Redesigning a minibinder for adrenal ferredoxin

The target is adrenal ferredoxin: MPTKQQEQDKTCSEDKVTVNFINRDGETLTTKGKVGDSLLDVVVENNLDIDGFGACEGTLACSTCHLIFEQHIYEKLEAITDEENDMLDLAYGLTDRSRLGCQICLTKAMDNMTVRVPDAVSDARESIDMGMNSSKIE

The starting binder is: SARQRRLRKLIFKFLRIVIERYEFVMNHKVSKKKIKNLIWMARELKYRAENFLHSEKERKAILKLGDRYIKELKKKLAQ

This is the structural model for those sequences.
Amino acid sequence: MPTKQQEQDKTCSEDKVTVNFINRDGETLTTKGKVGDSLLDVVVENNLDIDGFGACEGTLACSTCHLIFEQHIYEKLEAITDEENDMLDLAYGLTDRSRLGCQICLTKAMDNMTVRVPDAVSDARESIDMGMNSSKIE
Amino acid sequence: SARQRRLRKLIFKFLRIVIERYEFVMNHKVSKKKIKNLIWMARELKYRAENFLHSEKERKAILKLGDRYIKELKKKLAQ
């Protein structure tokens, strides 16, 4: 079969992988991304409802694209740069499986992986001020 | 130390981005998503200043600015 058949198939699946994002509220947001896209690209292009994610738009100026990876995926990620490590050093909620999503590009090996969005320091502080006070009933 | 100076530079670069985006958001009609994003950036700015800036004067100024920005952005978000 010649390569013309790929045009007939609408080219819609050739380099797509599925990613599961566990949001801060526990909801899993499942979507597809193109191999080579960053995880920030995936969130933005699919309009995933993850509050504040990638607020600096991938400029490596913030840590709001911080994601926590499964161990077997984390072990295979490209080596962290000093610049990314500096940003993670400034991040709240750092774990031993943490990377910035704007720095991680999809590979086929990541198909069906799950990543978790960490709690933010502001949610924890505001939760103490608002959530605990709001739930002081009895 | 060289690390302290590097982190300070990163915090001030971030501060300039936050200020620039705040001025835009407050002077234009923007989506609620963009307002929420900026609230998150302001929170991160405060966290960085509180935990990594050594100058008390600079830390207090940034914390005050961040508090004001978050308050005004939440008001705009509620409209």

All structures and binding outcomes here are computed rather than measured, and they may be mistaken.

Step 1. Q: Is the binder variant K36F better than the starting design, worse, or tied? A: A predicted tie. Binder K36, on helix 2, has no lasting contact with the target, while the phenylalanine rests against target D51. An aromatic ring probably gains little beside a charged carboxylate. The starting design remains the incumbent, the best design so far and the basis for the next step.

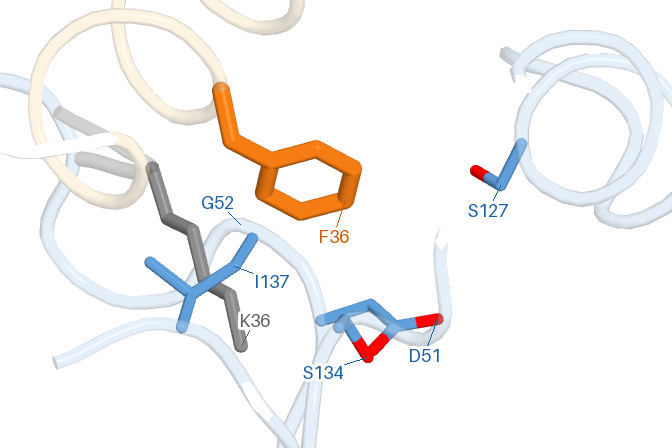
Binder replacement K36F near target D51 and G52, with the old side chain in gray, the new one in orange and target residues in blue. The close-ups each come from a single predicted structure, whose polar contacts are dashed; only those that persist from model to model count as bonds in the text.

Step 2. Q: What does F52R mean for target engagement? A: Probably weaker engagement, so it is dropped. Binder F52, on helix 2, lies against target L90; with arginine, the binder cannot be placed reliably. A charged side chain is plausibly a poor substitute for a nonpolar ring beside leucine.

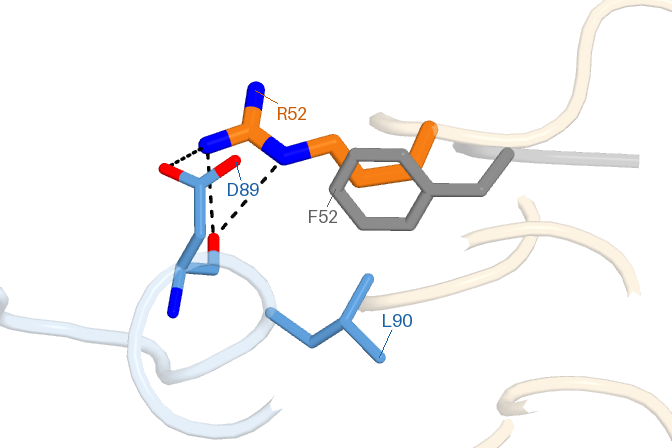
Binder replacement F52R with target D89 and L90.

Step 3. Q: What does W40Q do to the interaction? A: Nothing notable; it is predicted to hold, and the incumbent stays. On binder helix 2, W40 spreads across target R24, D51, G52 and A120. Glutamine keeps the G52 contact and hydrogen-bonds to the backbone of target V121. Binder R43 also reaches V121, and both it and binder K74 gain salt bridges to target D123. These additions may offset the loss of the broad ring.

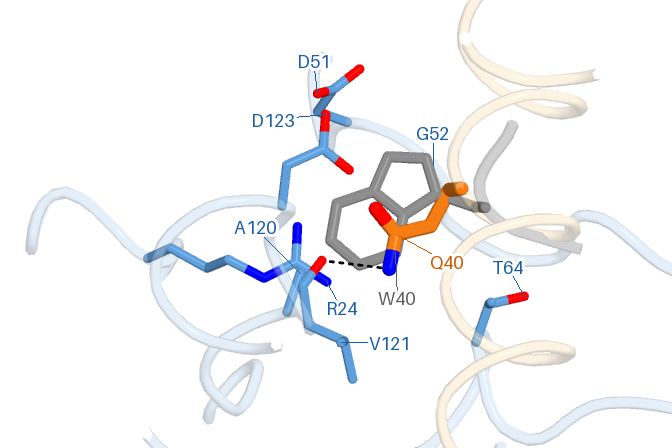
Binder replacement W40Q among target R24, D51, G52, A120, V121 and D123.

Step 4. Q: How does M41V fare against the target compared with the incumbent? A: It fares worse in the prediction and is discarded. Binder M41, on helix 2, sits against A55 and C56 in a target loop. The valine variant yields no dependable complex, so we can only infer that its short, branched side chain fits this loop less well than flexible methionine.

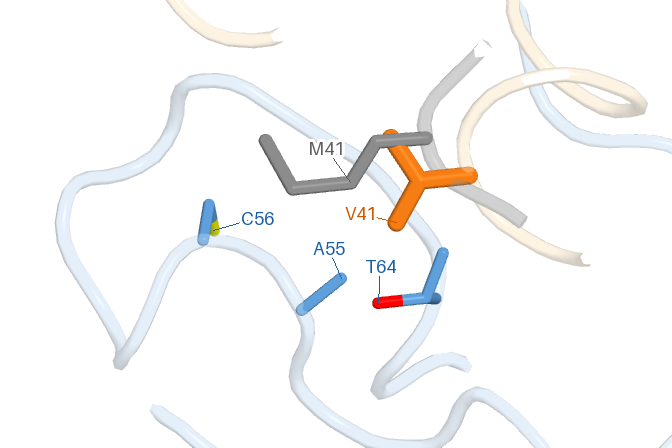
Binder replacement M41V with target A55, C56 and T64.

Step 5. Q: Does F52Q lose or gain affinity relative to the incumbent? A: It loses predicted affinity, so binder F52 stays. The ring's contact with target L90 gives way to an uncertain binding arrangement. Since neutral glutamine suffers as arginine does, loss of the nonpolar ring is a likelier cause than added charge.

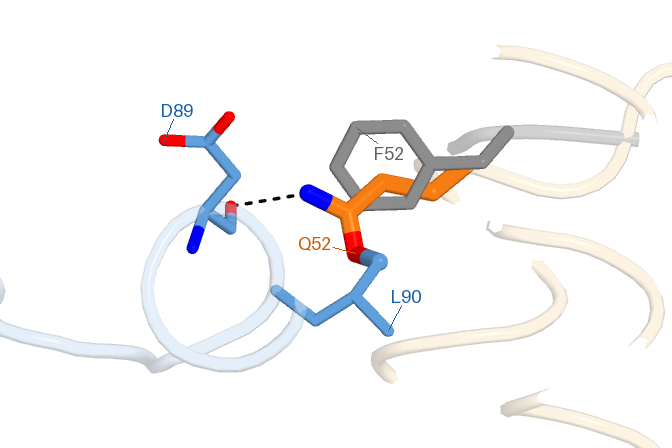
Binder replacement F52Q with target D89 and L90.

Step 6. Q: Is Y47K a favourable change for binding? A: No, it is predicted to be strongly unfavourable and is rejected. Binder Y47, on helix 2, nestles against target Y92 and V121, whereas the lysine variant has no trustworthy placement. These aromatic and aliphatic neighbours probably suit a broad ring better than a slender, charged chain.

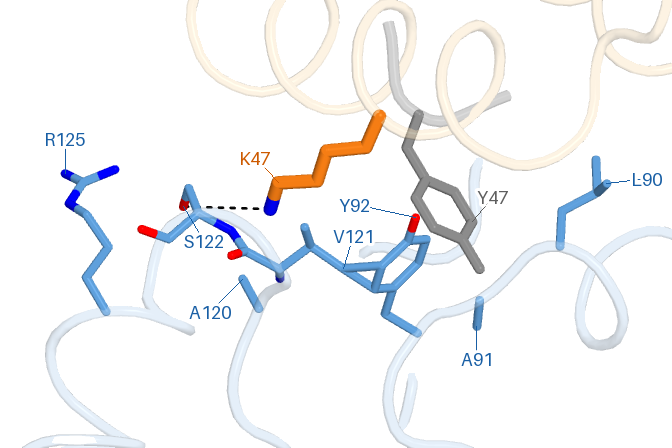
Binder replacement Y47K near target A91, Y92, V121 and R125.

Step 7. Q: Which label fits F14L: better, worse or tie? A: Better, by a large predicted margin. Binder F14, on helix 1, presses against target A61 and C62, while leucine only grazes A61. Meanwhile binder L7 gains contact with target D86. The smaller side chain may let the helix settle more comfortably, although the contacts alone do not explain so large a gain. F14L joins the incumbent.

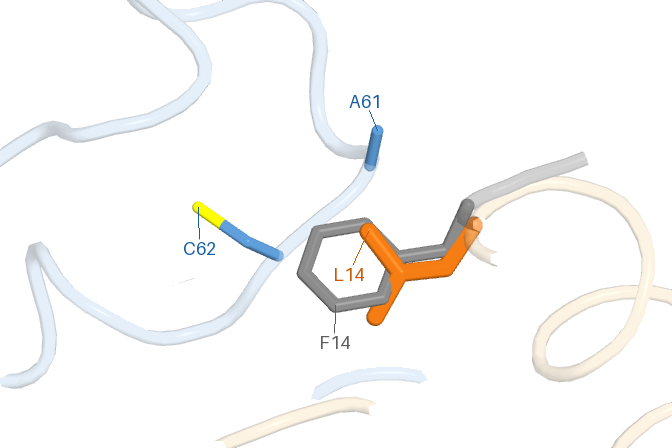
Binder replacement F14L with target A61 and C62.

Step 8. Q: What consequence do E50D and F52L together have for engagement? A: Much weaker engagement is expected, and neither is kept. At binder position 50, on helix 2, neither acid has a persistent target partner. Binder L52 still meets target L90, but binder L7 loses target D86. Leucine may replace the ring imperfectly, or aspartate may destabilize the helix; the small contact changes cannot apportion the loss.

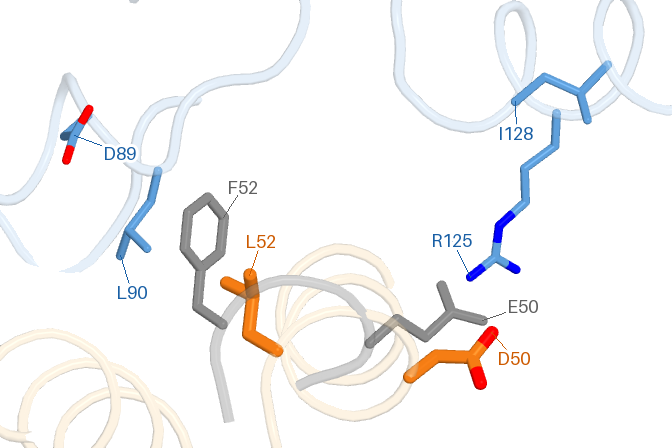
Binder replacements E50D and F52L with target D89, L90, R125 and I128.

Step 9. Q: What does combining R6A with E44T do to the interaction? A: It greatly loosens the modelled interaction, so both are dropped. Binder R6, on helix 1, lies against target D86 and forms a salt bridge with it. Binder E44, on helix 2, touches target C62 and S63 and hydrogen-bonds to the serine's backbone and side chain. The variant cannot be positioned with confidence. Removing either charged group could be responsible.

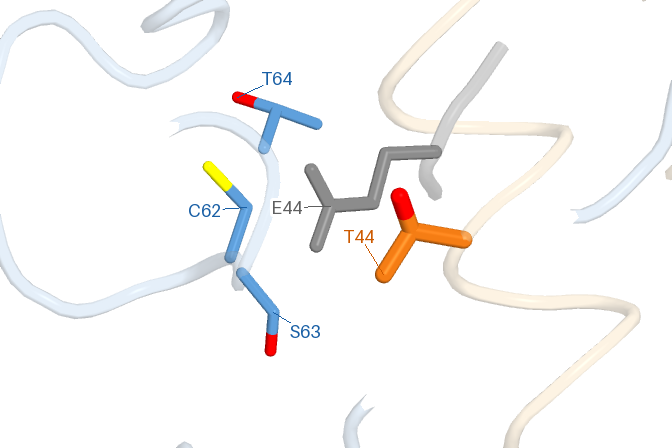
Binder replacement E44T with target C62, S63 and T64.

Step 10. Q: How does R48K compare with the incumbent? A: It is predicted to fare better. Binder R48, on helix 2, hydrogen-bonds to the backbone of target A61 and touches target M87 and L90. Lysine stays against L90 and bonds instead to its backbone and to target S63. Binder E44 trades target C62 for T64 and loses its bond to the S63 side chain. The new link to the L90 backbone may underlie the gain. R48K is carried forward.

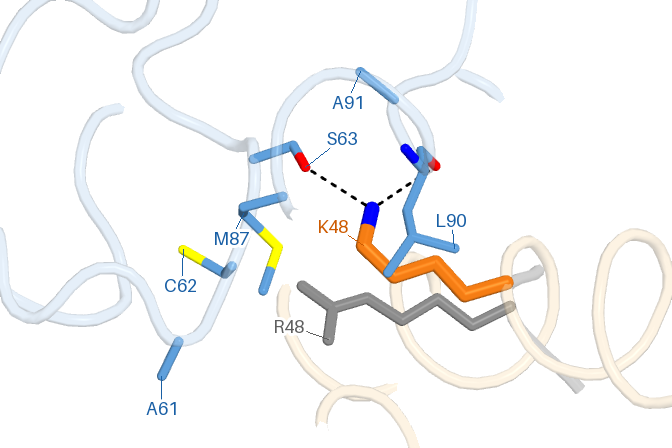
Binder replacement R48K among target A61, S63, M87 and L90.

Step 11. Q: Is affinity lost or gained with M41Y plus F52P? A: Predicted affinity falls sharply, and the incumbent stands. Binder Y41 keeps methionine's contacts with target A55 and C56, adds C62 and hydrogen-bonds to the A61 backbone. However, binder P52 loses target L90, the binder shifts, and binder L10 also leaves L90. Proline may distort helix 2, or bulky tyrosine may displace it; this step cannot separate the two.

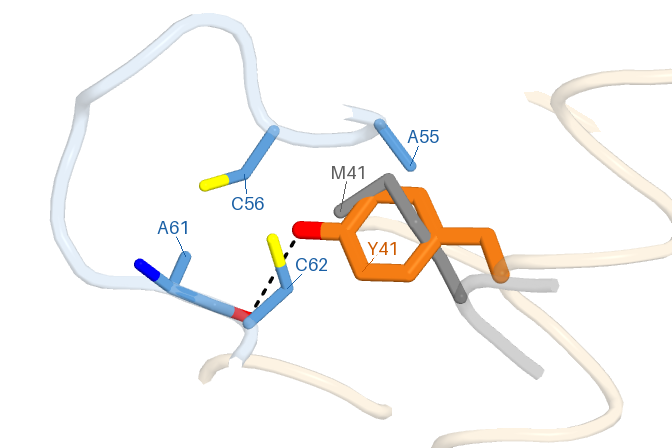
Binder replacement M41Y with target A55, C56, A61 and C62.

Step 12. Q: Could you say whether E50Q favours binding? A: It is computed to be neutral and is not adopted. In the present incumbent, binder E50 forms a salt bridge with target R125, whereas glutamine has no settled partner. That ion pair seems to contribute little, perhaps because water competes for both charges.

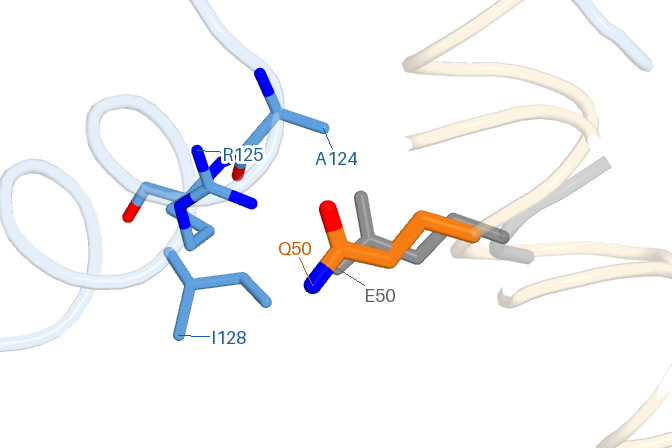
Binder replacement E50Q with target A124, R125 and I128.

Step 13. Q: Does K48W rate as better, worse or a tie? A: A predicted tie, so binder K48 stays. Tryptophan gives up lysine's hydrogen bond to target S63 but covers target C62 and M87 as well as L90, and the binder shifts. Both side chains donate a hydrogen bond to the L90 backbone, which suggests that this bond matters more here than positive charge.

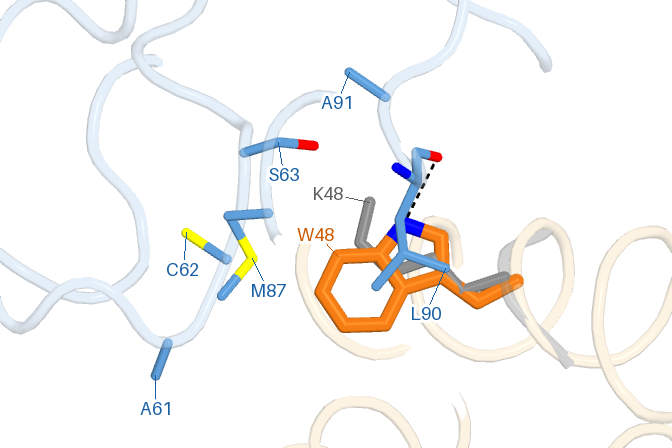
Binder replacement K48W among target C62, S63, M87 and L90.

Step 14. Q: What would you predict for engagement after L7R? A: Probably no change, which leaves the incumbent in place. Binder L7, on helix 1, touches target D86 and L90. Arginine retains L90 and forms a salt bridge with target D89, but binder I11 loses L90 and binder W40 loses a hydrogen bond to target D51. The gains and losses appear to cancel.

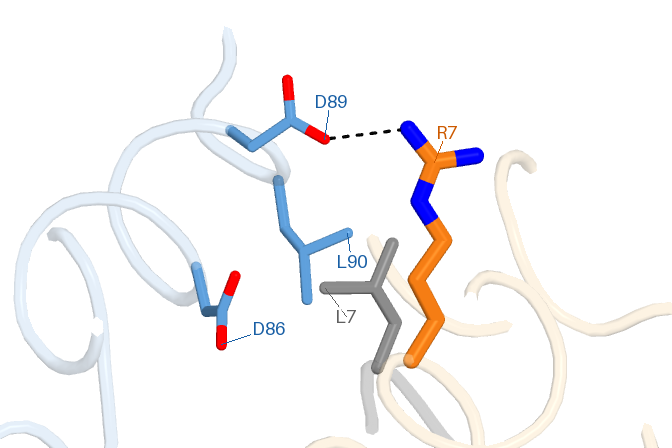
Binder replacement L7R with target D86, D89 and L90.

Step 15. Q: What do L10M and Y47H together do to the interaction? A: They are predicted to loosen it greatly and are discarded. Binder L10, on helix 1, contacts target D86, M87 and L90; methionine misses L90. Binder H47 keeps tyrosine's partners, target Y92 and V121, with a smaller, more polar ring. Poorer nonpolar packing at either site could explain the loss.

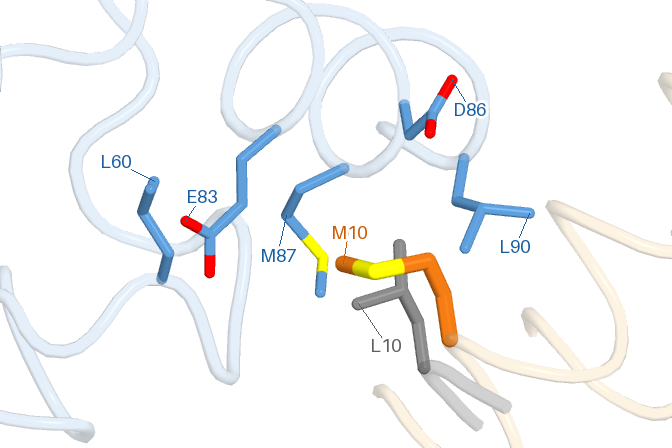
Binder replacement L10M near target D86, M87 and L90.

Step 16. Q: How does F24Y fare beside the incumbent? A: About equally, by prediction, and it is not kept. Neither ring at binder position 24, on helix 1, engages the target consistently, so the added hydroxyl probably has nothing to offer. Binder W40 loses its hydrogen bond to target D51 without evident cost.

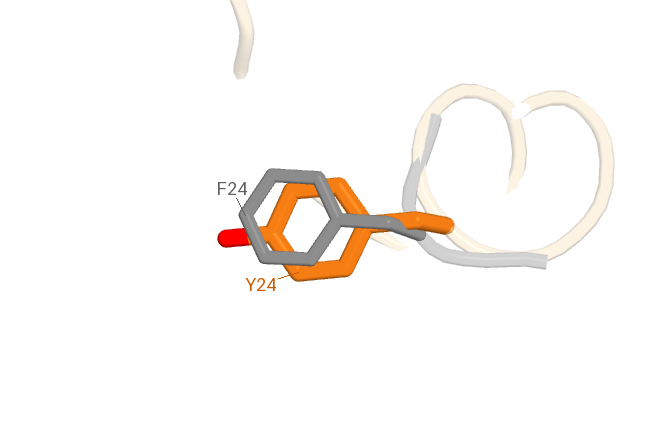
Binder replacement F24Y, with no target residue close enough to be drawn.

Step 17. Q: Could you tell me whether E44Q gains or loses affinity? A: It loses computed affinity and is rejected. Like binder E44, glutamine hydrogen-bonds to the backbone of target S63 and touches target T64, but it no longer fits closely against S63. Because the side chains are similar in size, the likely lesson is that this loop prefers a carboxylate, a stronger hydrogen-bond acceptor than a neutral amide.

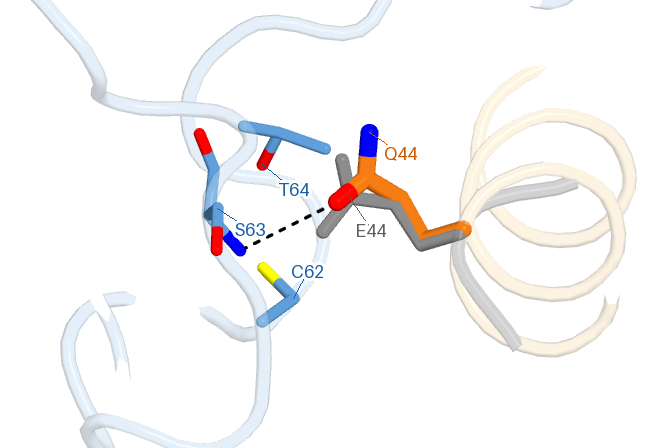
Binder replacement E44Q with target C62, S63 and T64.

Step 18. Q: Is E44D together with R68K favourable for binding? A: Yes, the prediction is favourable, and both enter the incumbent. Binder D44 keeps the bond to the backbone of target S63 and the contact with target T64, while giving up glutamate's packing against S63. Binder position 68, on helix 3, has no stable target contact before or after, and binder W40 loses its bond to target D51. A shorter acid may fit the loop better, but the contacts show no clear cause and neither replacement is tested alone.

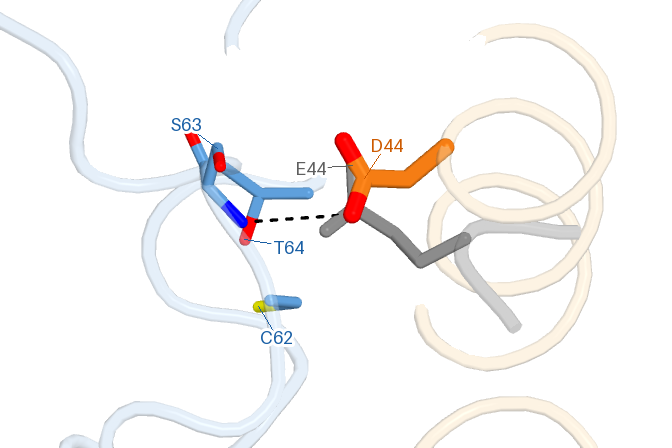
Binder replacement E44D with target C62, S63 and T64.

Step 19. Q: Should E56K be tagged better, worse or tie? A: Tie, as modelled, so the incumbent is unchanged. Binder position 56, on helix 3, finds no regular target partner with either charge. The salt bridge from binder E50 to target R125 disappears, again at no apparent cost.

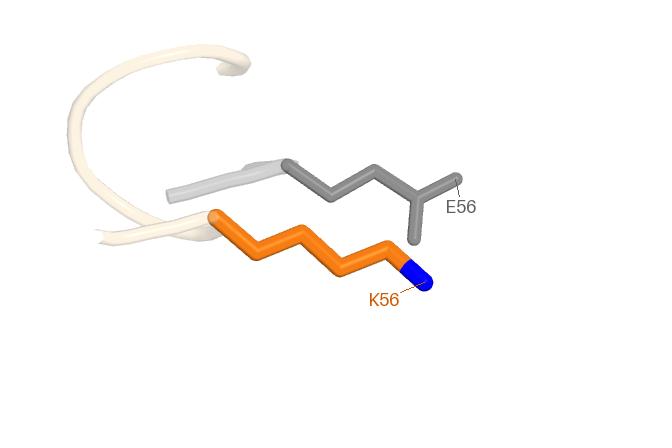
Binder replacement E56K, with no target residue near enough to be drawn.

The best design carries F14L, E44D, R48K and R68K. It is predicted to bind far better than the starting design, with a confidently modelled interface.

Its sequence is: SARQRRLRKLIFKLLRIVIERYEFVMNHKVSKKKIKNLIWMARDLKYKAENFLHSEKERKAILKLGDKYIKELKKKLAQ

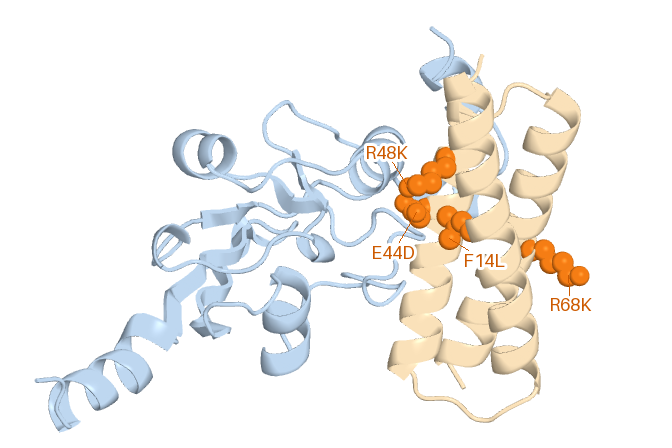
The whole final complex, with the target in pale blue, the binder in pale orange and side chains that differ from the start as orange spheres.

Against this target, the predictions favor an interface carried by binder helices 1 and 2. Binder L7, L10, I11 and F52 gather nonpolar surface around target L90, while binder R3 and R6 pair with target D89 and D86. Flexible binder M41 suits target A55 and C56, and aromatic binder Y47 suits target Y92 and V121. Around the target loop from A61 to T64, the preferred binder has leucine rather than phenylalanine at 14 and an acid at 44, with aspartate favoured in the company of K68. Binder position 48 does best with a side chain that hydrogen-bonds to the backbone of target L90, as lysine and tryptophan do.

The predictions argue against arginine or glutamine at binder position 52, valine at 41, lysine at 47 and glutamine at 44. The pairs E50D with F52L, R6A with E44T, M41Y with F52P, and L10M with Y47H all carry large predicted penalties, though the blame within each is unresolved. The single replacements at binder positions 7, 24, 36, 40, 50 and 56 are tolerated without benefit, so an added contact or salt bridge is not enough by itself to expect tighter binding.